Researcher: The binder covers a largely aromatic surface, bordered by charged residues, on an SRPBCC domain-containing protein from Bacteroidota.

The target sequence is: MFQIFHDVDIKASASDIYKMITTEEGLNIWWTTKSSGTPQINQQYNFYFTDDYDWYARVIDCETDKFINFKLEKADKDWISTSLKFEIIPKDTTTNMLRFEHIGWKQANDHFRRTNFCWGQYLAIMKKWLEK

The starting minibinder, 67 residues long, is: NEEIEELIEQLKEYLSPEKFEIMLEKVEGQIIVLMGGEEMSEEEYEELMVKLLKAALKVVKEKHDAN

This is the structural model for those sequences.
């Protein structure tokens, strides 16, 4: 099993970072075209990109302003049954570290390697937006 | 590609320059992930770009009309 890891320091509150990860408005800024869902255990999120790429994940664990863990239920074949983990770790009075993991990959194939790069780009978009 | 240019001009009517540039950065990442690690011809790349831009435009129009 293979994993993608990114740690990103963001000069923003835990609440603002959590909203970026859990709300339609937030997700649509840095990752999805459209989305829906509620950050409660066993609720399903929609991560929509196009009609051909309309993905779903389930919240398997979460705590407001601290972390959320999604498990992909409908996605590309390499993403199905993988998990997205977001953890917000206090650094100081102005900065939180966002710890990101994408876990459960069966192979470190080309899709894995390219996804690893894109997660870095996506999280940089979130950081740039929050720090403006 | 004329279709991509038209979609971009329409998106600029709804998005500030800052939001437009962020949207393009996001779309570039979306294309790479959705290609699934497969090599894609220029035509296939442009077709996926068109679909993503059309979806983005539909979302921004819906939000504009709801406000």
């Amino acid at each position: 099993m293979f994993q993608i890891f990114h740690d990103v320091d963001i000069k923003a509150s835990a609440s603002d970072i959590y909203k970026m990860i859990t709300t339609e408005e937030g997700l649509n800024i840095w990752w999805t075209t459209k989305s829906s869902g509620t950050p409660q255990i066993n609720q399903q999120y929609n991560f929509y990109f196009t009609d051909d790429y309309d993905w779903y994940a389930r919240v398997i664990d979460c705590e407001t302003d601290k972390f959320i863990n999604f498990k992909l239920e409908k996605a590309d074949k390499d993403w199905i049954s993988t998990s997205l983990k977001f953890e917000i770790i206090p650094k100081d009075t102005t900065t939180n570290m966002l710890r990101f993991e994408h876990i459960g990959w069966k192979q470190a194939n080309d899709h894995f390697r390219r996804t690893n790069f894109c997660w870095g780009q996506y999280l940089a978009i979130m950081k740039k937006w929050l720090e403006k | 590609n004329e279709e991509i240019e038209e979609l971009i001009e329409q998106l600029k009517e709804y998005l500030s320059p800052e939001k437009f540039e962020i949207m393009l950065e996001k779309v570039e990442g979306q294309i790479i992930v959705l290609m699934g690690g497969e090599e894609m011809s220029e035509e296939e790349y442009e077709e996926l770009m068109v679909k993503l831009l059309k979806a983005a435009l539909k979302v921004v129009k819906e939000k504009h009309d709801a406000n």

Modeller: Its second and third helices make the contacts. All structures and binding effects here come from computed models of the complex, not from measurements.

Researcher: In binder helix 2, Gln30 rests against target Phe49 and hydrogen-bonds to the Trp31 backbone, while its own backbone bonds to Tyr122. What does Gln30 to Asn do?

Modeller: Predicted binding is stronger, and this variant becomes the parent sequence. Asn keeps those contacts and adds packing and another hydrogen bond with Tyr122. The shorter amide probably fits this site better.

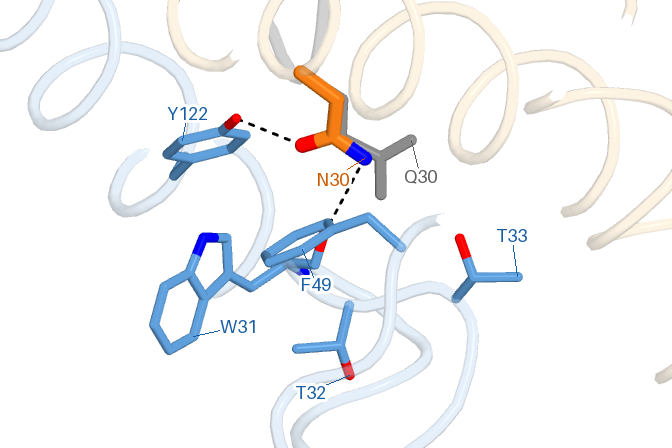
Gln30 to Asn, with the old side chain gray, the new one orange, and target Trp31, Phe49 and Tyr122 blue. Here and below, any dashes link polar atoms that lie close in one sampled model; the discussion ignores those that don't recur across predictions.

Researcher: Binder Leu34 lies against target Phe49, Tyr53 and Trp55. How does Leu34 to Phe fare?

Modeller: Computed binding is about the same, so Leu stays. Phe meets the same three rings, while binder Leu48 loses Tyr53. Leucine may already cover this patch adequately.

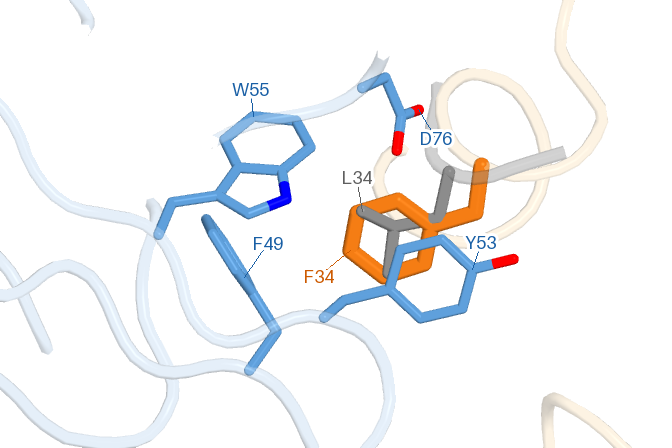
Leu34 to Phe, beside target Phe49, Tyr53 and Trp55.

Researcher: Suppose Leu34 to Phe comes with Lys26 to Glu. That helix 2 lysine touches target Trp30 and Trp31 and hydrogen-bonds to the backbones of Asn28 and Thr32.

Modeller: That is a predicted loss, and neither mutation is kept. Phe keeps its aromatic partners, but Glu engages only Trp30. Binder Glu25 loses target Ile125 and Lys128, and Asn30 loses its Trp31 bond. Since Phe alone is neutral, Glu is the likely cause, perhaps because a carboxylate cannot donate hydrogen bonds to backbone carbonyls.

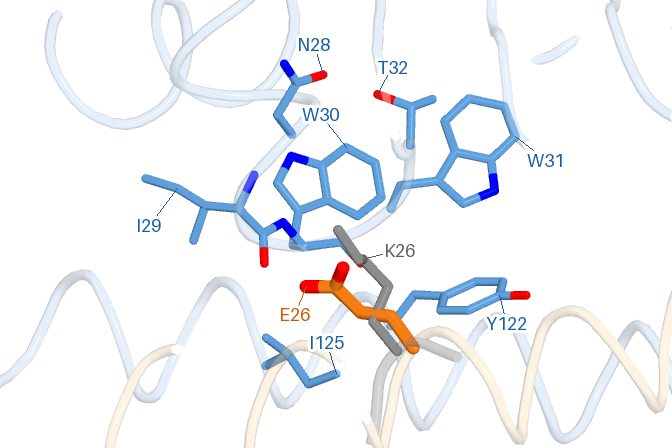
Lys26 to Glu, near target Asn28, Trp30, Trp31 and Thr32.

Researcher: What about Asn30 to Trp, where the binder meets target Trp31, Phe49 and Tyr122?

Modeller: Computed binding goes down sharply, so Asn remains. Trp keeps those partners and adds Thr32 and Thr33, but binder Glu25 loses its contacts and Gly29 its bond to Tyr122. The bulky ring may disturb how the helix sits.

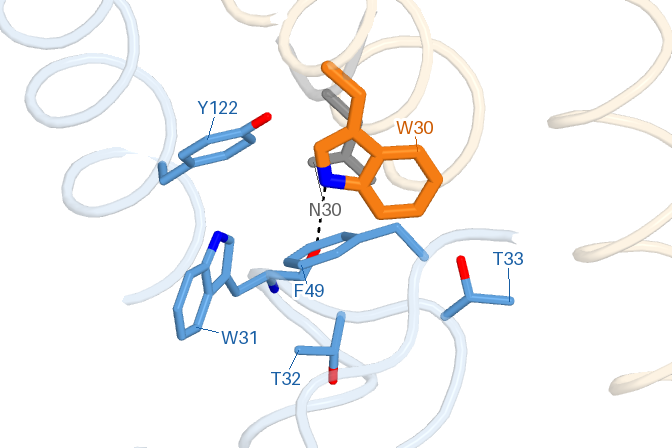
Asn30 to Trp, among target Trp31, Thr32, Thr33, Phe49 and Tyr122.

Researcher: And Asn30 to Tyr with Leu52 to Thr? Leu52, in binder helix 3, touches target Phe49 and Thr50.

Modeller: The predicted loss is large, and both are dropped. Tyr bonds to Trp31 and Thr33 and touches Phe49 and Tyr53, but loses Tyr122; Thr retains only Thr50. Crowding at position 30 would fit the Trp result, though either mutation could contribute.

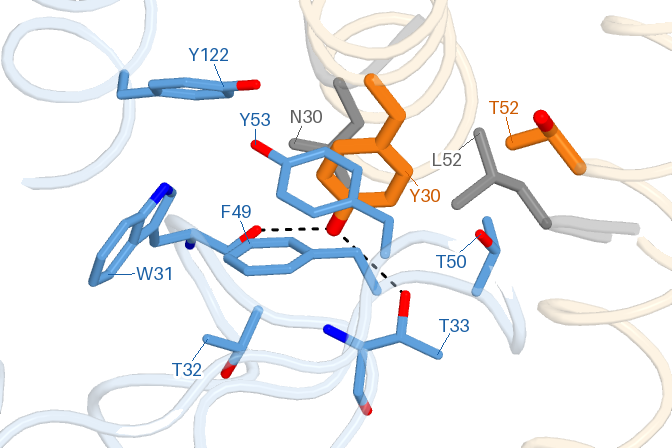
Asn30 to Tyr and Leu52 to Thr, with target Thr33, Phe49, Thr50, Tyr53 and Tyr122.

Researcher: In the parent sequence, Glu62 of helix 3 has no consistent target contact. Does Glu62 to Arg matter?

Modeller: Predicted binding hardly moves, and Glu stays. Arg sits near the similarly charged target Lys34, apparently at little cost.

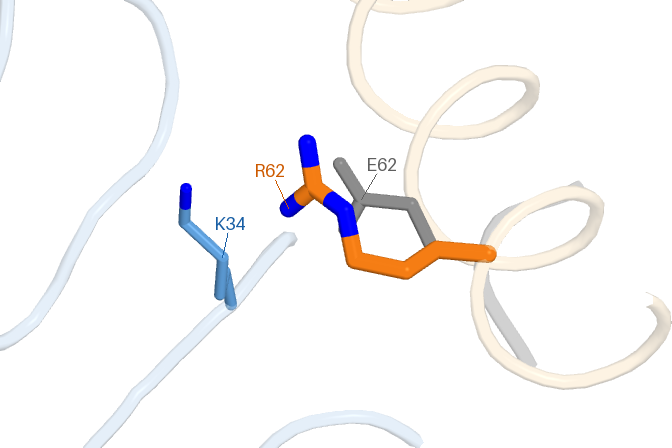
Glu62 to Arg, near target Lys34.

Researcher: Binder Ile22 touches target Ile29 and Trp129, and the backbone of binder Gly29 bonds to Tyr122. What follows from Ile22 to Ala with Gly29 to Leu?

Modeller: A predicted gain, so both enter the parent sequence. Ala only grazes target Ile29 and Ile125, while Leu trades the backbone bond for packing against Cys118, Gln121 and Tyr122. Binder Glu21 gains a salt bridge to Lys128, and Val33 reaches Tyr122. Leu plausibly fills space that glycine leaves empty, but neither mutation is tested alone.

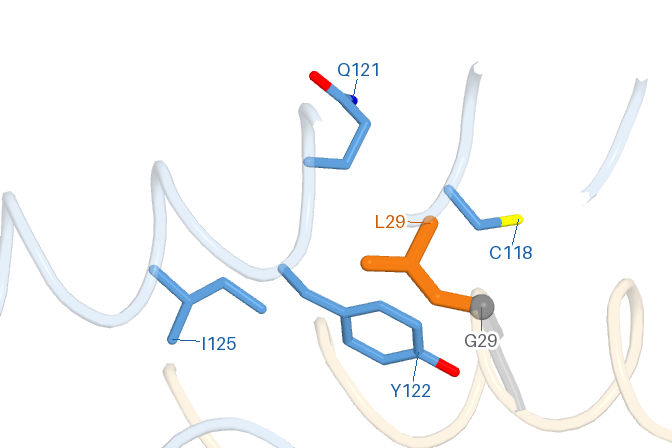
Gly29 to Leu, facing target Cys118, Gln121 and Tyr122.

Researcher: Take Glu25 to Ser with Ala55 to Gly. Binder Glu25 leans on target Ile125, and Ala55, in helix 3, skims Thr33, Tyr48 and Phe49.

Modeller: Computed binding holds level, and neither is adopted. Ser still touches Ile125 and Gly brushes Thr33, suggesting that the removed atoms contribute little.

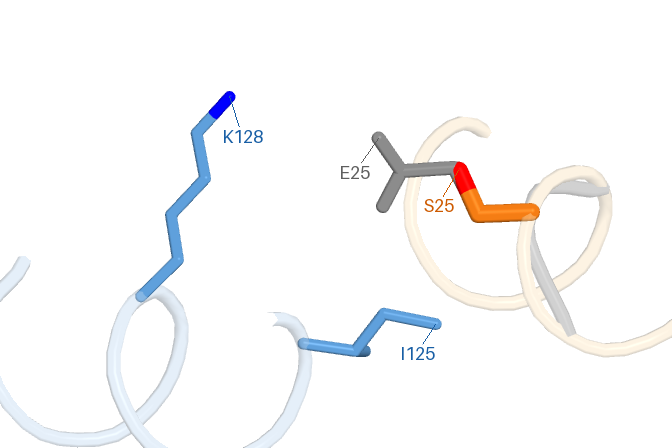
Glu25 to Ser, beside target Ile125 and Lys128.

Researcher: What if Leu34 to Arg puts a charge by target Phe49, Tyr53 and Trp55?

Modeller: There is no clear predicted change, so Leu remains. Arg keeps Tyr53, bonds to the target's Asp52 backbone and forms a salt bridge with Asp76. These may offset the lost packing on Phe49 and Trp55.

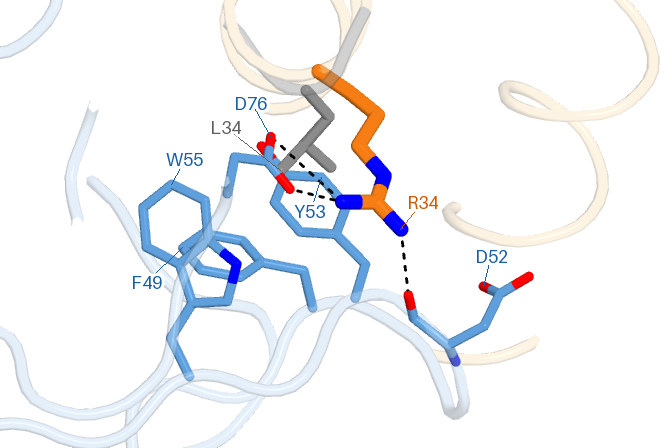
Leu34 to Arg, with target Asp52, Tyr53 and Asp76.

Researcher: Binder Leu29 now covers target Cys118, Gln121 and Tyr122. How does Leu29 to Val compare?

Modeller: The two are about equal in predicted binding, and Leu is retained. Val reaches all three residues, so a smaller hydrophobic group seems sufficient.

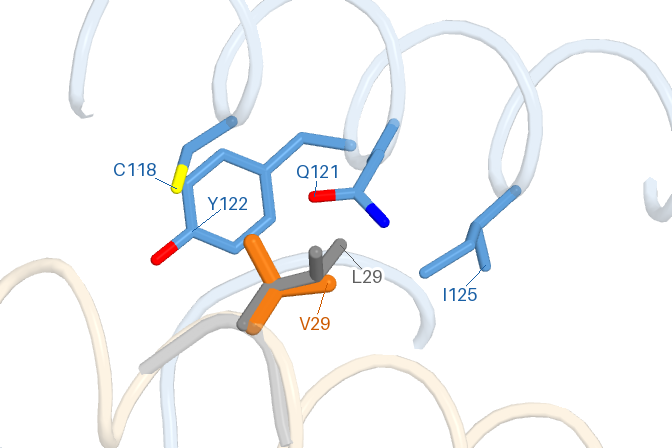
Leu29 to Val, against target Cys118, Gln121 and Tyr122.

Researcher: Glu18, early in binder helix 2, only brushes target Trp129. What about Glu18 to Gln?

Modeller: Computed binding stays much as it is, and so does Glu. Gln skims Trp129 and Lys132, probably too lightly for the charge to matter.

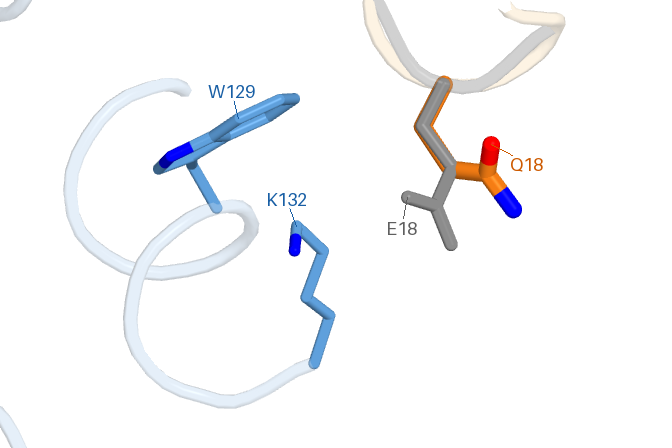
Glu18 to Gln, near target Trp129 and Lys132.

Researcher: Binder Leu34 and Leu52 share target Phe49. What happens with Leu34 to Phe plus Leu52 to Ile?

Modeller: Neither a gain nor a loss is predicted, so both leucines stay. Phe holds the three aromatic partners, Ile keeps only Thr50, and binder Ala55 picks up target Tyr48. The packing seems merely redistributed.

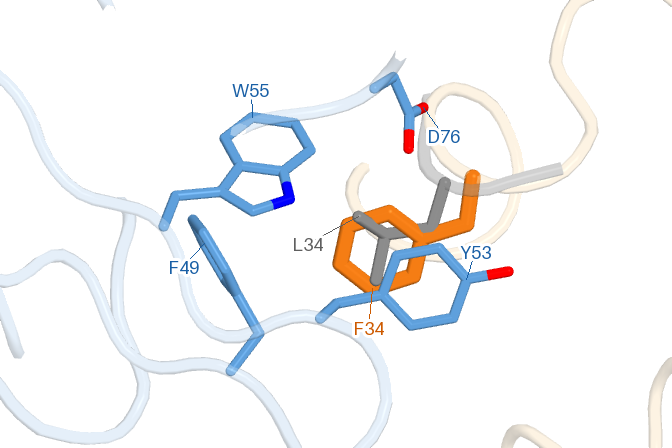
Leu34 to Phe, facing target Phe49, Tyr53 and Trp55.

Researcher: And Leu52 to Met alone, over target Phe49 and Thr50?

Modeller: Predicted binding is similar, and Met is not taken up. It touches both residues, apparently serving as an equivalent hydrophobic group.

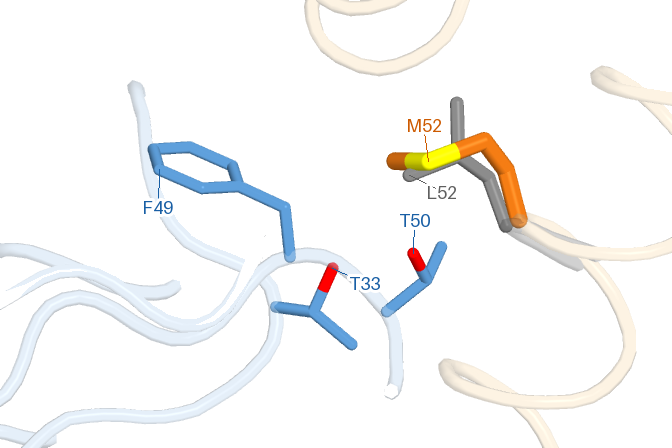
Leu52 to Met, beside target Phe49 and Thr50.

Researcher: Ile32, in binder helix 2, contacts target Arg114 and Cys118. What does Ile32 to Leu bring?

Modeller: Little change in computed binding, so Ile stays. Leu keeps Cys118 but loses Arg114, which suggests that contact is minor.

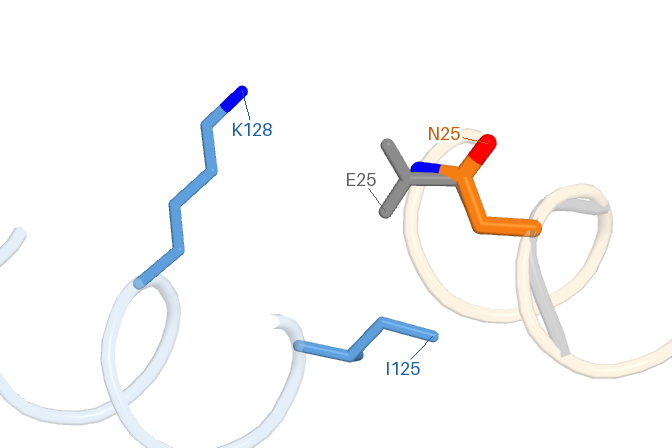
Ile32 to Leu, with target Arg114 and Cys118.

Researcher: How about Glu25 to Asn, where the binder leans on target Ile125?

Modeller: The prediction is essentially unchanged, and Glu remains. Asn also touches Ile125, a contact that seems to need no charge.

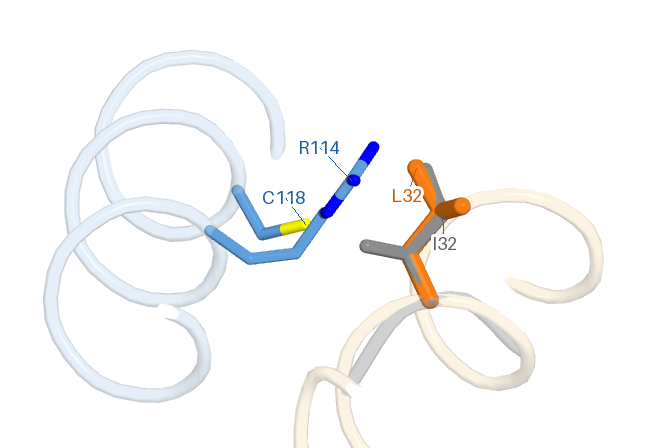
Glu25 to Asn, near target Ile125 and Lys128.

Researcher: Consider Glu25 to Gln at that same contact, with Ala56 to Thr. Binder Ala56 scarcely reaches target Thr33.

Modeller: This variant roughly matches the parent sequence in predicted binding and is set aside. Gln keeps Ile125, and Thr remains at the margin of Thr33.

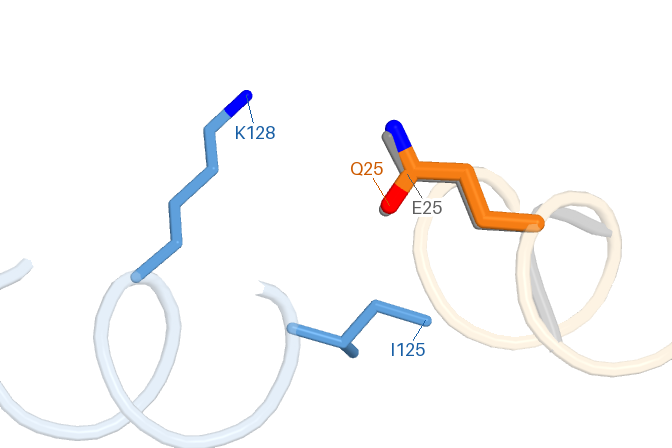
Glu25 to Gln, beside target Ile125 and Lys128.

Researcher: What of Glu18 to Ala, at the fringe of target Trp129, with Leu29 to Phe, over Cys118, Gln121 and Tyr122?

Modeller: Computed binding is about level, so neither carries forward. Ala settles against Trp129 and Lys132, and Phe adds target Phe117, Ile125 and a backbone bond to Tyr122. The contacts do not explain why no gain follows.

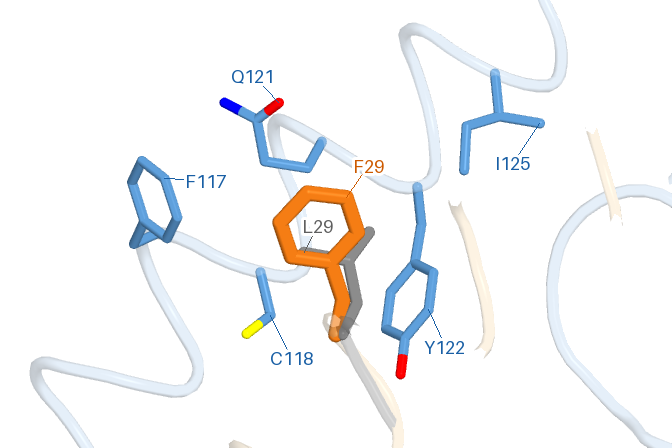
Leu29 to Phe, among target Phe117, Cys118, Gln121, Tyr122 and Ile125.

Researcher: Binder Lys51, in helix 3, forms a salt bridge with target Asp52. What if Lys51 to Asn accompanies Glu25 to Gln, beside Ile125?

Modeller: Predicted binding barely shifts, and the parent sequence stands. Gln keeps Ile125, while Asn gives up the salt bridge and just grazes Thr50. That charge pair probably adds little.

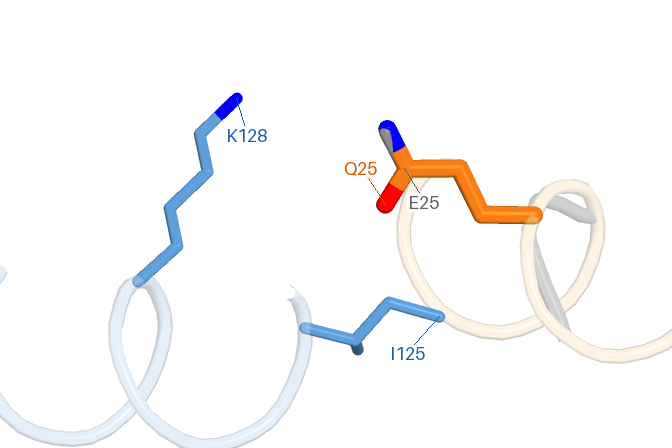
Glu25 to Gln, with target Ile125 and Lys128.

Researcher: Which design comes out best overall?

Modeller: The one carrying Gln30 to Asn, Ile22 to Ala and Gly29 to Leu. Its predicted binding is stronger than the starting design's, and its interface is modelled with confidence.

Its sequence is: NEEIEELIEQLKEYLSPEKFEAMLEKVELNIIVLMGGEEMSEEEYEELMVKLLKAALKVVKEKHDAN

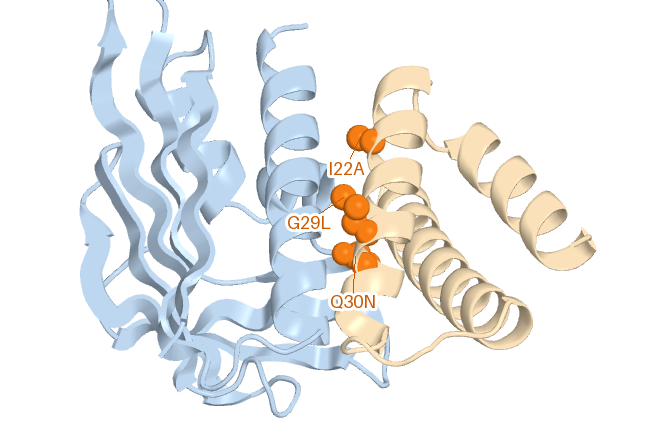
The final complex, with the target pale blue, the binder pale orange and the mutated side chains as orange spheres.

Researcher: So what does this target want from a binder?

Modeller: The predictions favor a helix that combines backbone hydrogen bonds with hydrophobic packing. Binder Lys26 bonds to the target backbone at Asn28 and Thr32, and a short amide at position 30 links Trp31 with Tyr122. Alongside Ala22, a hydrophobic residue at 29 covers Cys118, Gln121 and Tyr122, with latitude in size. Binder Val33, never varied, touches Trp79 and Cys118, while Leu34 and Leu52 cover the patch around Phe49 and tolerate some substitution.

The mutations tried at binder positions 18, 25, 32, 51, 55, 56 and 62 make little predicted difference. What the predictions disfavor is a large aromatic ring at 30 and, most likely, an acidic side chain at 26.